# Side-chain replacements in a minibinder for NADH-quinone oxidoreductase subunit E

The target is bacterial NADH-quinone oxidoreductase subunit E, a component of respiratory complex I. The site is a largely helical surface with adjoining loops, carrying both nonpolar and charged side chains.

Target sequence: MGKRTRQAESVTERVPQLAAPYVQAVAEALERHGEQPGALLPVLHAIQDALGFVPEGAVAPIAEALNLTRADVHGVVSFYHEFRRTPPARHSLRLCRAEACQAMGARALERHACERLGIHDDTHRSADGTIDFEPVYCLGNCALAPAGLVDGELRGRLTPKALDTVIDAMRADCRNIA

Starting minibinder, 74 residues: GRRKEFIEEMYEFIKSRFEKSMSPSDEQELEDKFDEFLEDFENAKSDEEEEELEEEFLHFMILFMVKILRRRRQ

A model of the two together, with the target as the first chain:
Amino acid sequence: MGKRTRQAESVTERVPQLAAPYVQAVAEALERHGEQPGALLPVLHAIQDALGFVPEGAVAPIAEALNLTRADVHGVVSFYHEFRRTPPARHSLRLCRAEACQAMGARALERHACERLGIHDDTHRSADGTIDFEPVYCLGNCALAPAGLVDGELRGRLTPKALDTVIDAMRADCRNIA
Amino acid sequence: GRRKEFIEEMYEFIKSRFEKSMSPSDEQELEDKFDEFLEDFENAKSDEEEEELEEEFLHFMILFMVKILRRRRQ
Repeated sequence: MGKRTRQAESVTERVPQLAAPYVQAVAEALERHGEQPGALLPVLHAIQDALGFVPEGAVAPIAEALNLTRADVHGVVSFYHEFRRTPPARHSLRLCRAEACQAMGARALERHACERLGIHDDTHRSADGTIDFEPVYCLGNCALAPAGLVDGELRGRLTPKALDTVIDAMRADCRNIA
Repeated sequence: GRRKEFIEEMYEFIKSRFEKSMSPSDEQELEDKFDEFLEDFENAKSDEEEEELEEEFLHFMILFMVKILRRRRQ
């Protein structure tokens, strides 16, 4: 049997390891900010800073602690685009859509990346869920076009082969964790 | 499923972290509530029921922790 042992299920048990940080982050945010006027946004920002997103399960306890309805909390989380409602993917790939990069073939690179990632619609996540794929604007006017961010690191003069290498490395990293 | 073990780990985390901050009545409340959730998890018949219990448990733990954290600021 190729499956990992109970110790190996610790990757899926990272959900439980995240449960303690999740409870702690939400409770600390509520304790720190929850007694001030206009507490909801500071609470949500603190949670997102700690966890990378606002867990759906946090809506009810936030609402109760702040004497708001769940609809009030959900409305704010949904209204402000900066809040994520799902965990970020393990890897992030962003390609520049600035005019200088488009002149250097960035549109063709974007199509190539979408094909490799299995993105068929206007979603921003690879089909296997491991890579967030989003545009970026205004990386600067350097001679690095076409450029992008690989896990936040600037990469210039990108080619389809360079993207394949990056995507393959990102996917390999995710498989090794599993 | 496996969420019962995860809840037990959370209970131990909270107990160890806040042992000095909890009053005897806080400790009794936590212990009673944990026993209730454990029994409910053992009797759960589906993954959906376990998920609901997990959400209820985490909701309780969040608010319990807020209460204890506020008391520590005294």

All structures and binding effects here are computed estimates and would need confirmation by experiment. Each variant makes one replacement in the running best, which is initially the starting design. Residues belong to the binder unless marked as the target's.

## R to W at position 70

When introduced into this binder, R to W at position 70 is predicted to impair binding greatly. In helix 3, R70 forms a salt bridge with target E35 and a hydrogen bond to the backbone of target L30. Tryptophan cannot supply that charge pairing, which may explain the loss, although the variant cannot be placed reliably on the target. R70 stays.

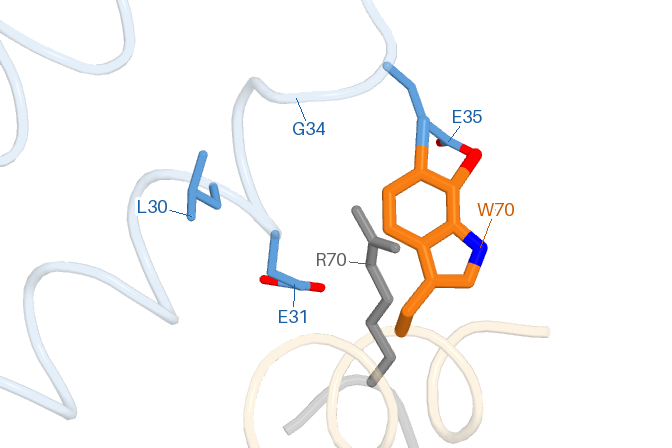
R to W at position 70, with the old side chain gray, the new one orange, and target L30, E31, G34 and E35 blue. Dashes in these pictures mark polar contacts in a single prediction; the text follows the consensus of the predictions, so the two can differ.

## M to L at position 65

The variant assessed here has M to L at position 65, and its predicted binding is stronger than that of the running best. In helix 3, M65 lies against target V23, Q24 and A27; leucine keeps the two nonpolar partners. Being less flexible, it may fit this patch at a lower entropic cost. The replacement is carried forward.

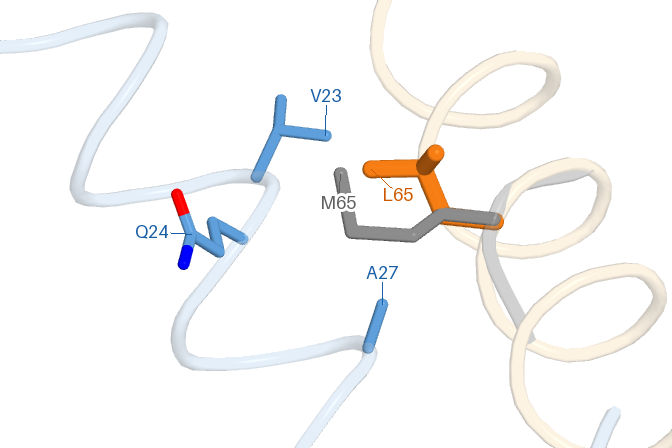
M to L at position 65, with target V23, Q24 and A27.

## F to L at position 18

With F to L at position 18, the binder is predicted to bind more strongly than the running best. F18, in helix 1, rests on target Q24, whereas leucine makes no lasting target contact. Elsewhere, I14 gains target V23, L58 gains target V15, and E55 forms a salt bridge with target R14, while F13 and L69 lose some packing. The smaller side chain may let the surrounding interface settle more favorably. This variant, carrying L18 and L65, becomes the running best.

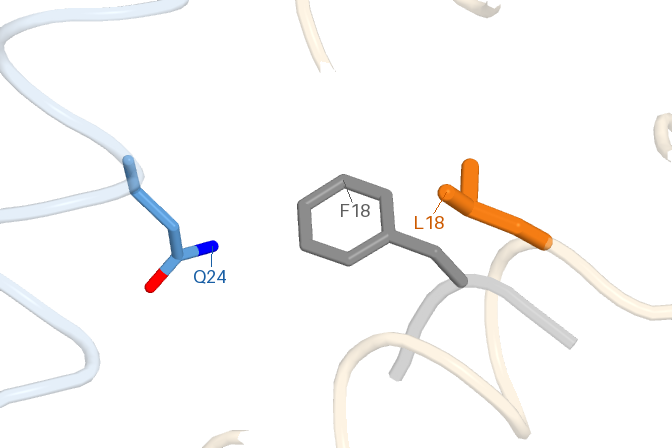
F to L at position 18, with target Q24.

## V to T at position 66

Taken alone, V to T at position 66 is expected to make binding less tight than in the running best. Both side chains sit against target A27 and L30 from helix 3. Threonine has a similar shape but exchanges a methyl for a hydroxyl, which is probably costly to bury against nonpolar partners. V66 is retained.

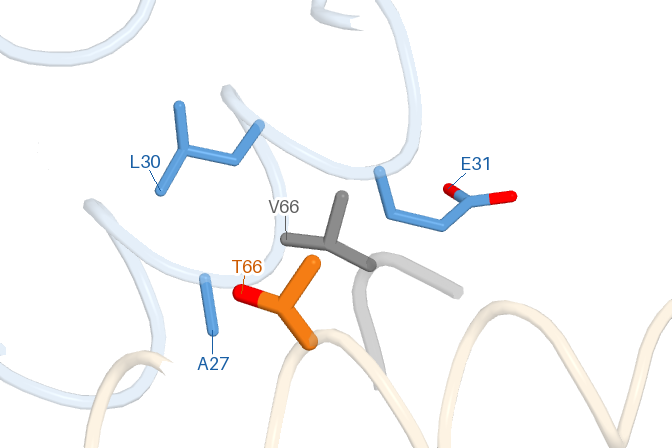
V to T at position 66, with target A27, L30 and E31.

## L to V at position 58

Introducing L to V at position 58 impairs predicted binding. From helix 3, leucine spans target V15, Y22 and V23, but valine reaches only the tyrosine. The salt bridge from E55 to target R14 also disappears. Valine appears too short to cover this patch, and L58 stays.

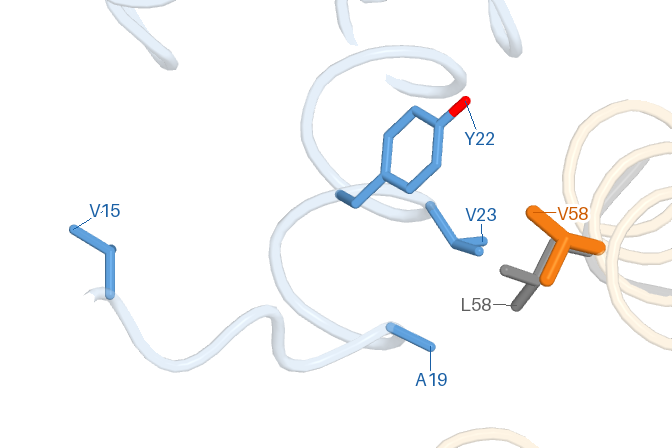
L to V at position 58, with target V15, A19, Y22 and V23.

## E to D at position 31

For the variant with E to D at position 31, computed binding is weaker than that of the running best. Neither side chain at this helix 2 position holds a steady contact with the target, so contacts do not explain the result. Aspartate's lower helix propensity is one possible cause. The binder keeps E31.

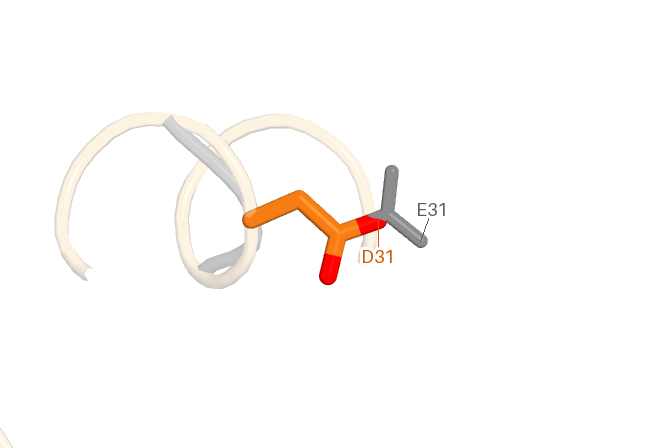
E to D at position 31, with the old binder overlaid on the new pose and no target residue near enough to draw.

## F to E at position 6

With F to E at position 6, the binder is predicted to bind about as strongly as the running best. F6, in helix 1, leans on target Q17 and L18. Glutamate keeps the latter contact and accepts a hydrogen bond from the backbone of target A19. R3 also gains a hydrogen bond to the backbone of target Q17, and R17 a salt bridge with target E28. These polar contacts may offset the missing ring. The running best is unchanged.

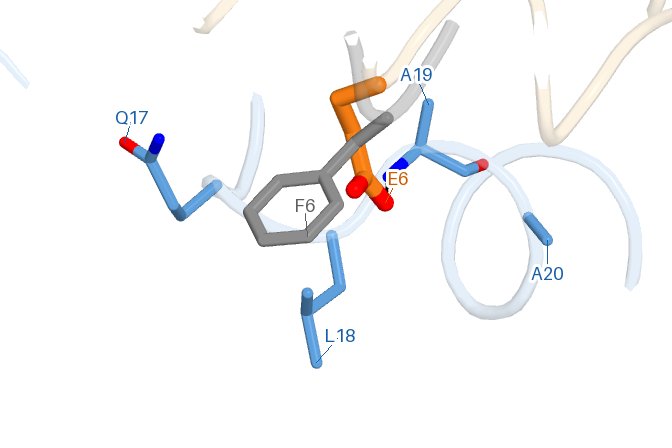
F to E at position 6, with target Q17, L18, A19 and A20.

## L to Q at position 58

On its own, L to Q at position 58 is expected to loosen binding relative to the running best. Glutamine still reaches target Y22 and V23, but lacks leucine's contact with target V15 and brings an amide into nonpolar surroundings. Together with the valine variant, this suggests that the position needs both reach and hydrophobicity. L58 remains.

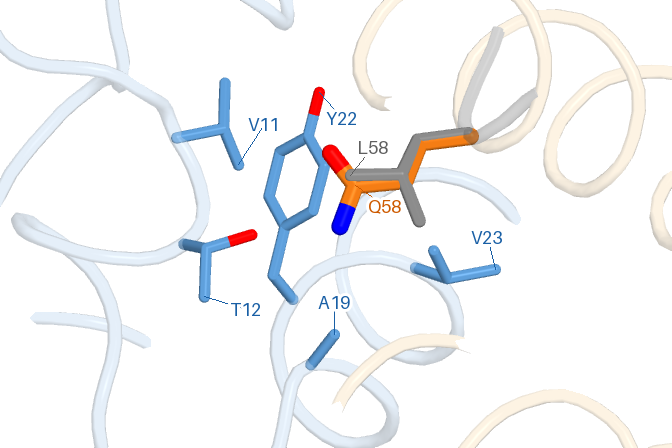
L to Q at position 58, with the old binder overlaid on the new pose, beside target residues including A19, Y22 and V23.

## M to A at position 61

In this binder, M to A at position 61 is predicted to impair binding. M61, in helix 3, presses against target V23, which alanine only grazes. I14 loses its contact with the same valine. Shortening the side chain probably leaves this hydrophobic spot poorly covered. M61 is kept.

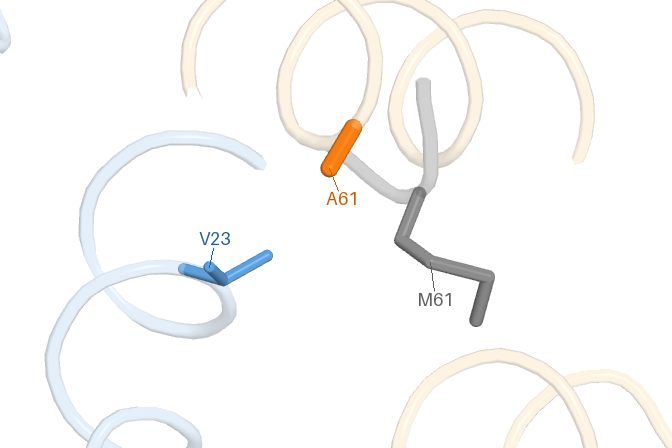
M to A at position 61, with target V23.

## F to N at position 6

Here the variant has F to N at position 6, and its modelled binding is on par with that of the running best. The ring's packing against target Q17 and L18 gives way to hydrogen bonds with the backbone of target Q17 and A19, plus packing on that alanine. As with glutamate, backbone bonding seems a fair exchange for nonpolar contact. The running best keeps F6.

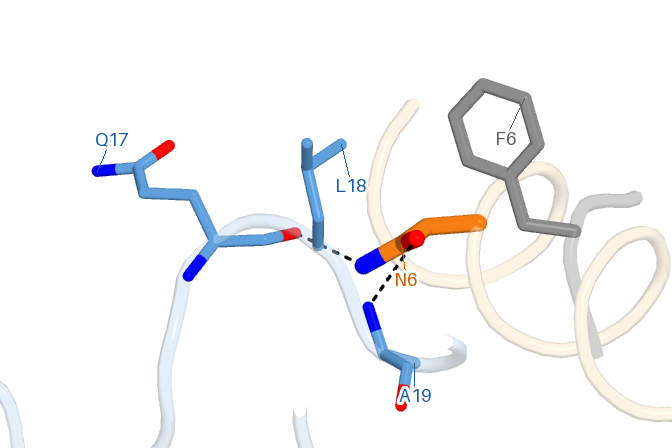
F to N at position 6, with target Q17, L18 and A19.

## L to V at position 69

With L to V at position 69, the binder is predicted to bind far more weakly than the running best. Both residues touch target E31 from helix 3, but the binder shifts on the target, separating E55 from target R14 and L58 from target V15. Valine is shorter and branches at the beta carbon, close to the backbone, which may alter how the helix sits. L69 stays.

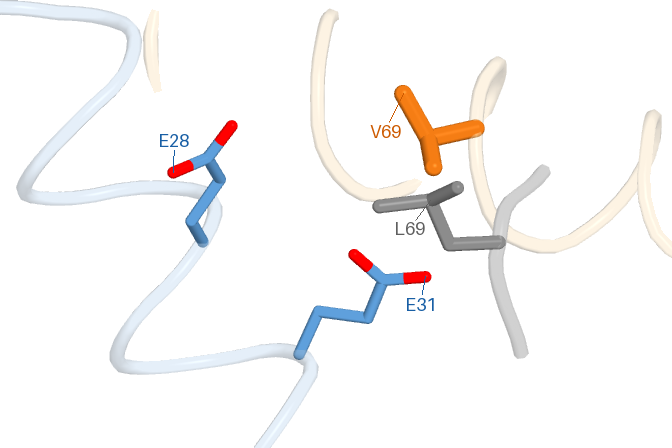
L to V at position 69, with target E28 and E31.

## L to R at position 63

Taken alone, L to R at position 63 is expected to make binding much less tight than in the running best. L63, in helix 3, lies against target E64, and arginine turns this contact into a salt bridge. However, E55 loses its bridge to target R14, and L58 loses target V15 and V23. Accommodating the long, charged side chain may cost more elsewhere than the new pair returns. L63 is retained.

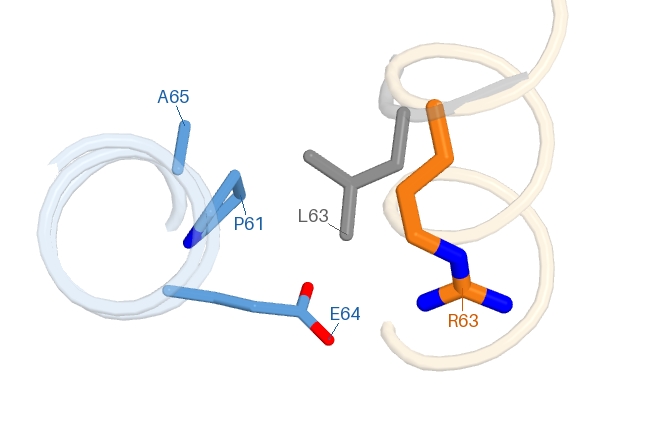
L to R at position 63, with target P61, E64 and A65.

## L to I at position 65

Once introduced, L to I at position 65 sharply impairs predicted binding. Either isomer contacts target A27, but with isoleucine the binder moves, and contacts from F6 to target Q17, I14 to target V23 and E55 to target R14 are lost. Since leucine also outperforms methionine here, shape appears to matter beyond hydrophobicity, with beta branching a poor fit. L65 remains.

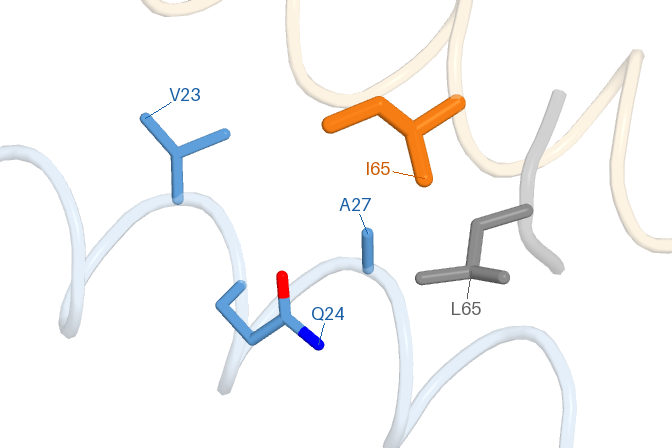
L to I at position 65, with target V23, Q24 and A27.

## R to Q at position 17

For the variant with R to Q at position 17, predicted binding is about level with that of the running best. In helix 1 of the running best, R17 only brushes target Q24, and glutamine has no persistent target partner. Other contacts are both gained and lost. The arginine seems to contribute little, but the replacement brings no clear benefit and is not adopted.

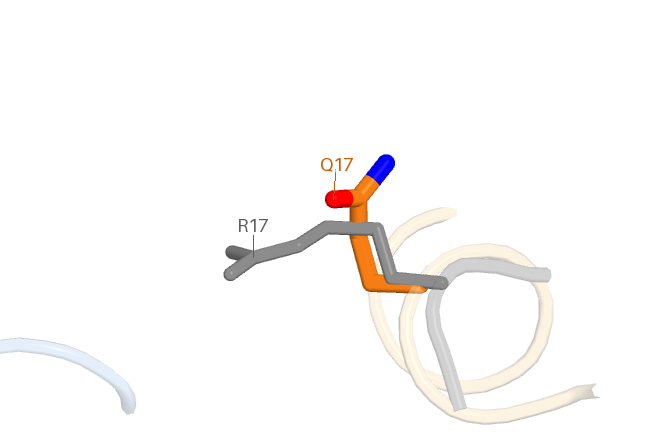
R to Q at position 17, with the old binder superposed on the new pose and no target residue within drawing distance.

## R to H at position 3

With R to H at position 3, the binder is predicted to bind much more weakly than the running best. R3, in helix 1, rests against target V15, whereas histidine finds no stable contact. Nearby, F6 slips from target Q17 and L18 to target P16 and A19, and I14 loses target V23. Arginine's long side chain may help hold this helix in place. R3 stays.

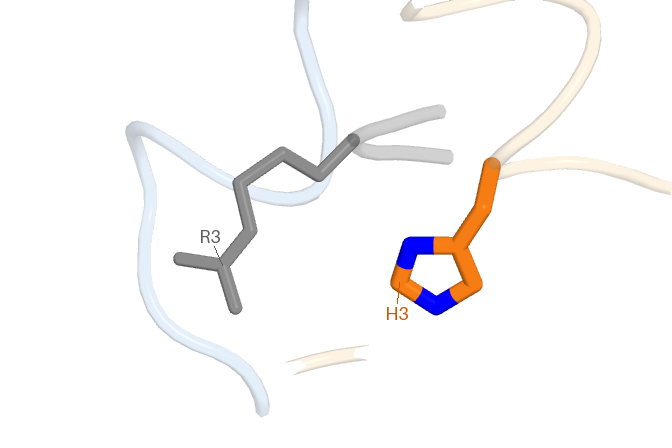
R to H at position 3, with the old binder overlaid on the new pose and no target residue close enough to show.

## The overall best design

The best design carries M to L at position 65 and F to L at position 18. It is predicted to bind far better than the starting design, and its interface is modelled with confidence.

Final sequence: GRRKEFIEEMYEFIKSRLEKSMSPSDEQELEDKFDEFLEDFENAKSDEEEEELEEEFLHFMILFLVKILRRRRQ

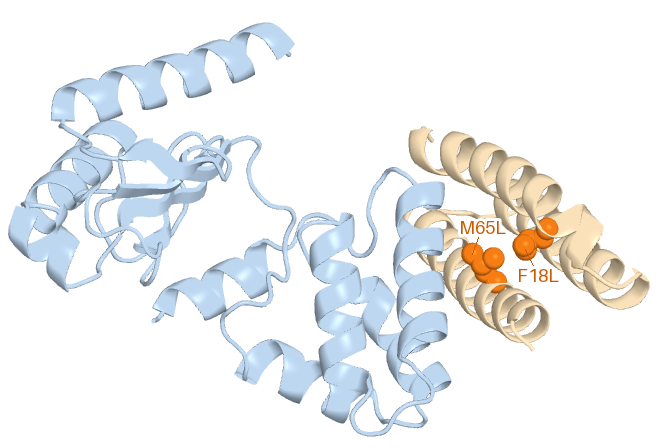
The whole final complex, with the target pale blue, the binder pale orange, and the changed side chains, L18 and L65, as orange spheres.

## What this target wants from a binder

The predictions favor a nonpolar face on helix 3, where L58, M61, I62, L65 and V66 cover target V15, Y22, V23, V26, A27 and L30. M10 and I14 join in from helix 1. Among the residues compared, leucine fares best at 58, 65 and 69, methionine at 61 and valine at 66. At 18, leucine is preferred to phenylalanine, apparently indirectly.

Around this core, the models pair R70 with target E35, R73 with target E31, E55 with target R14 and H59 with target E64, though of these only R70 is probed by replacement. They also favor arginine at 3, while position 6 tolerates glutamate or asparagine and position 17 tolerates glutamine.

The predictions argue against shortening or adding polarity to the core, beta branching at 65 or 69, tryptophan at 70, histidine at 3 and aspartate at 31. They also disfavor arginine at 63 despite its salt bridge, so any new contact is best weighed against what the rest of the interface gives up.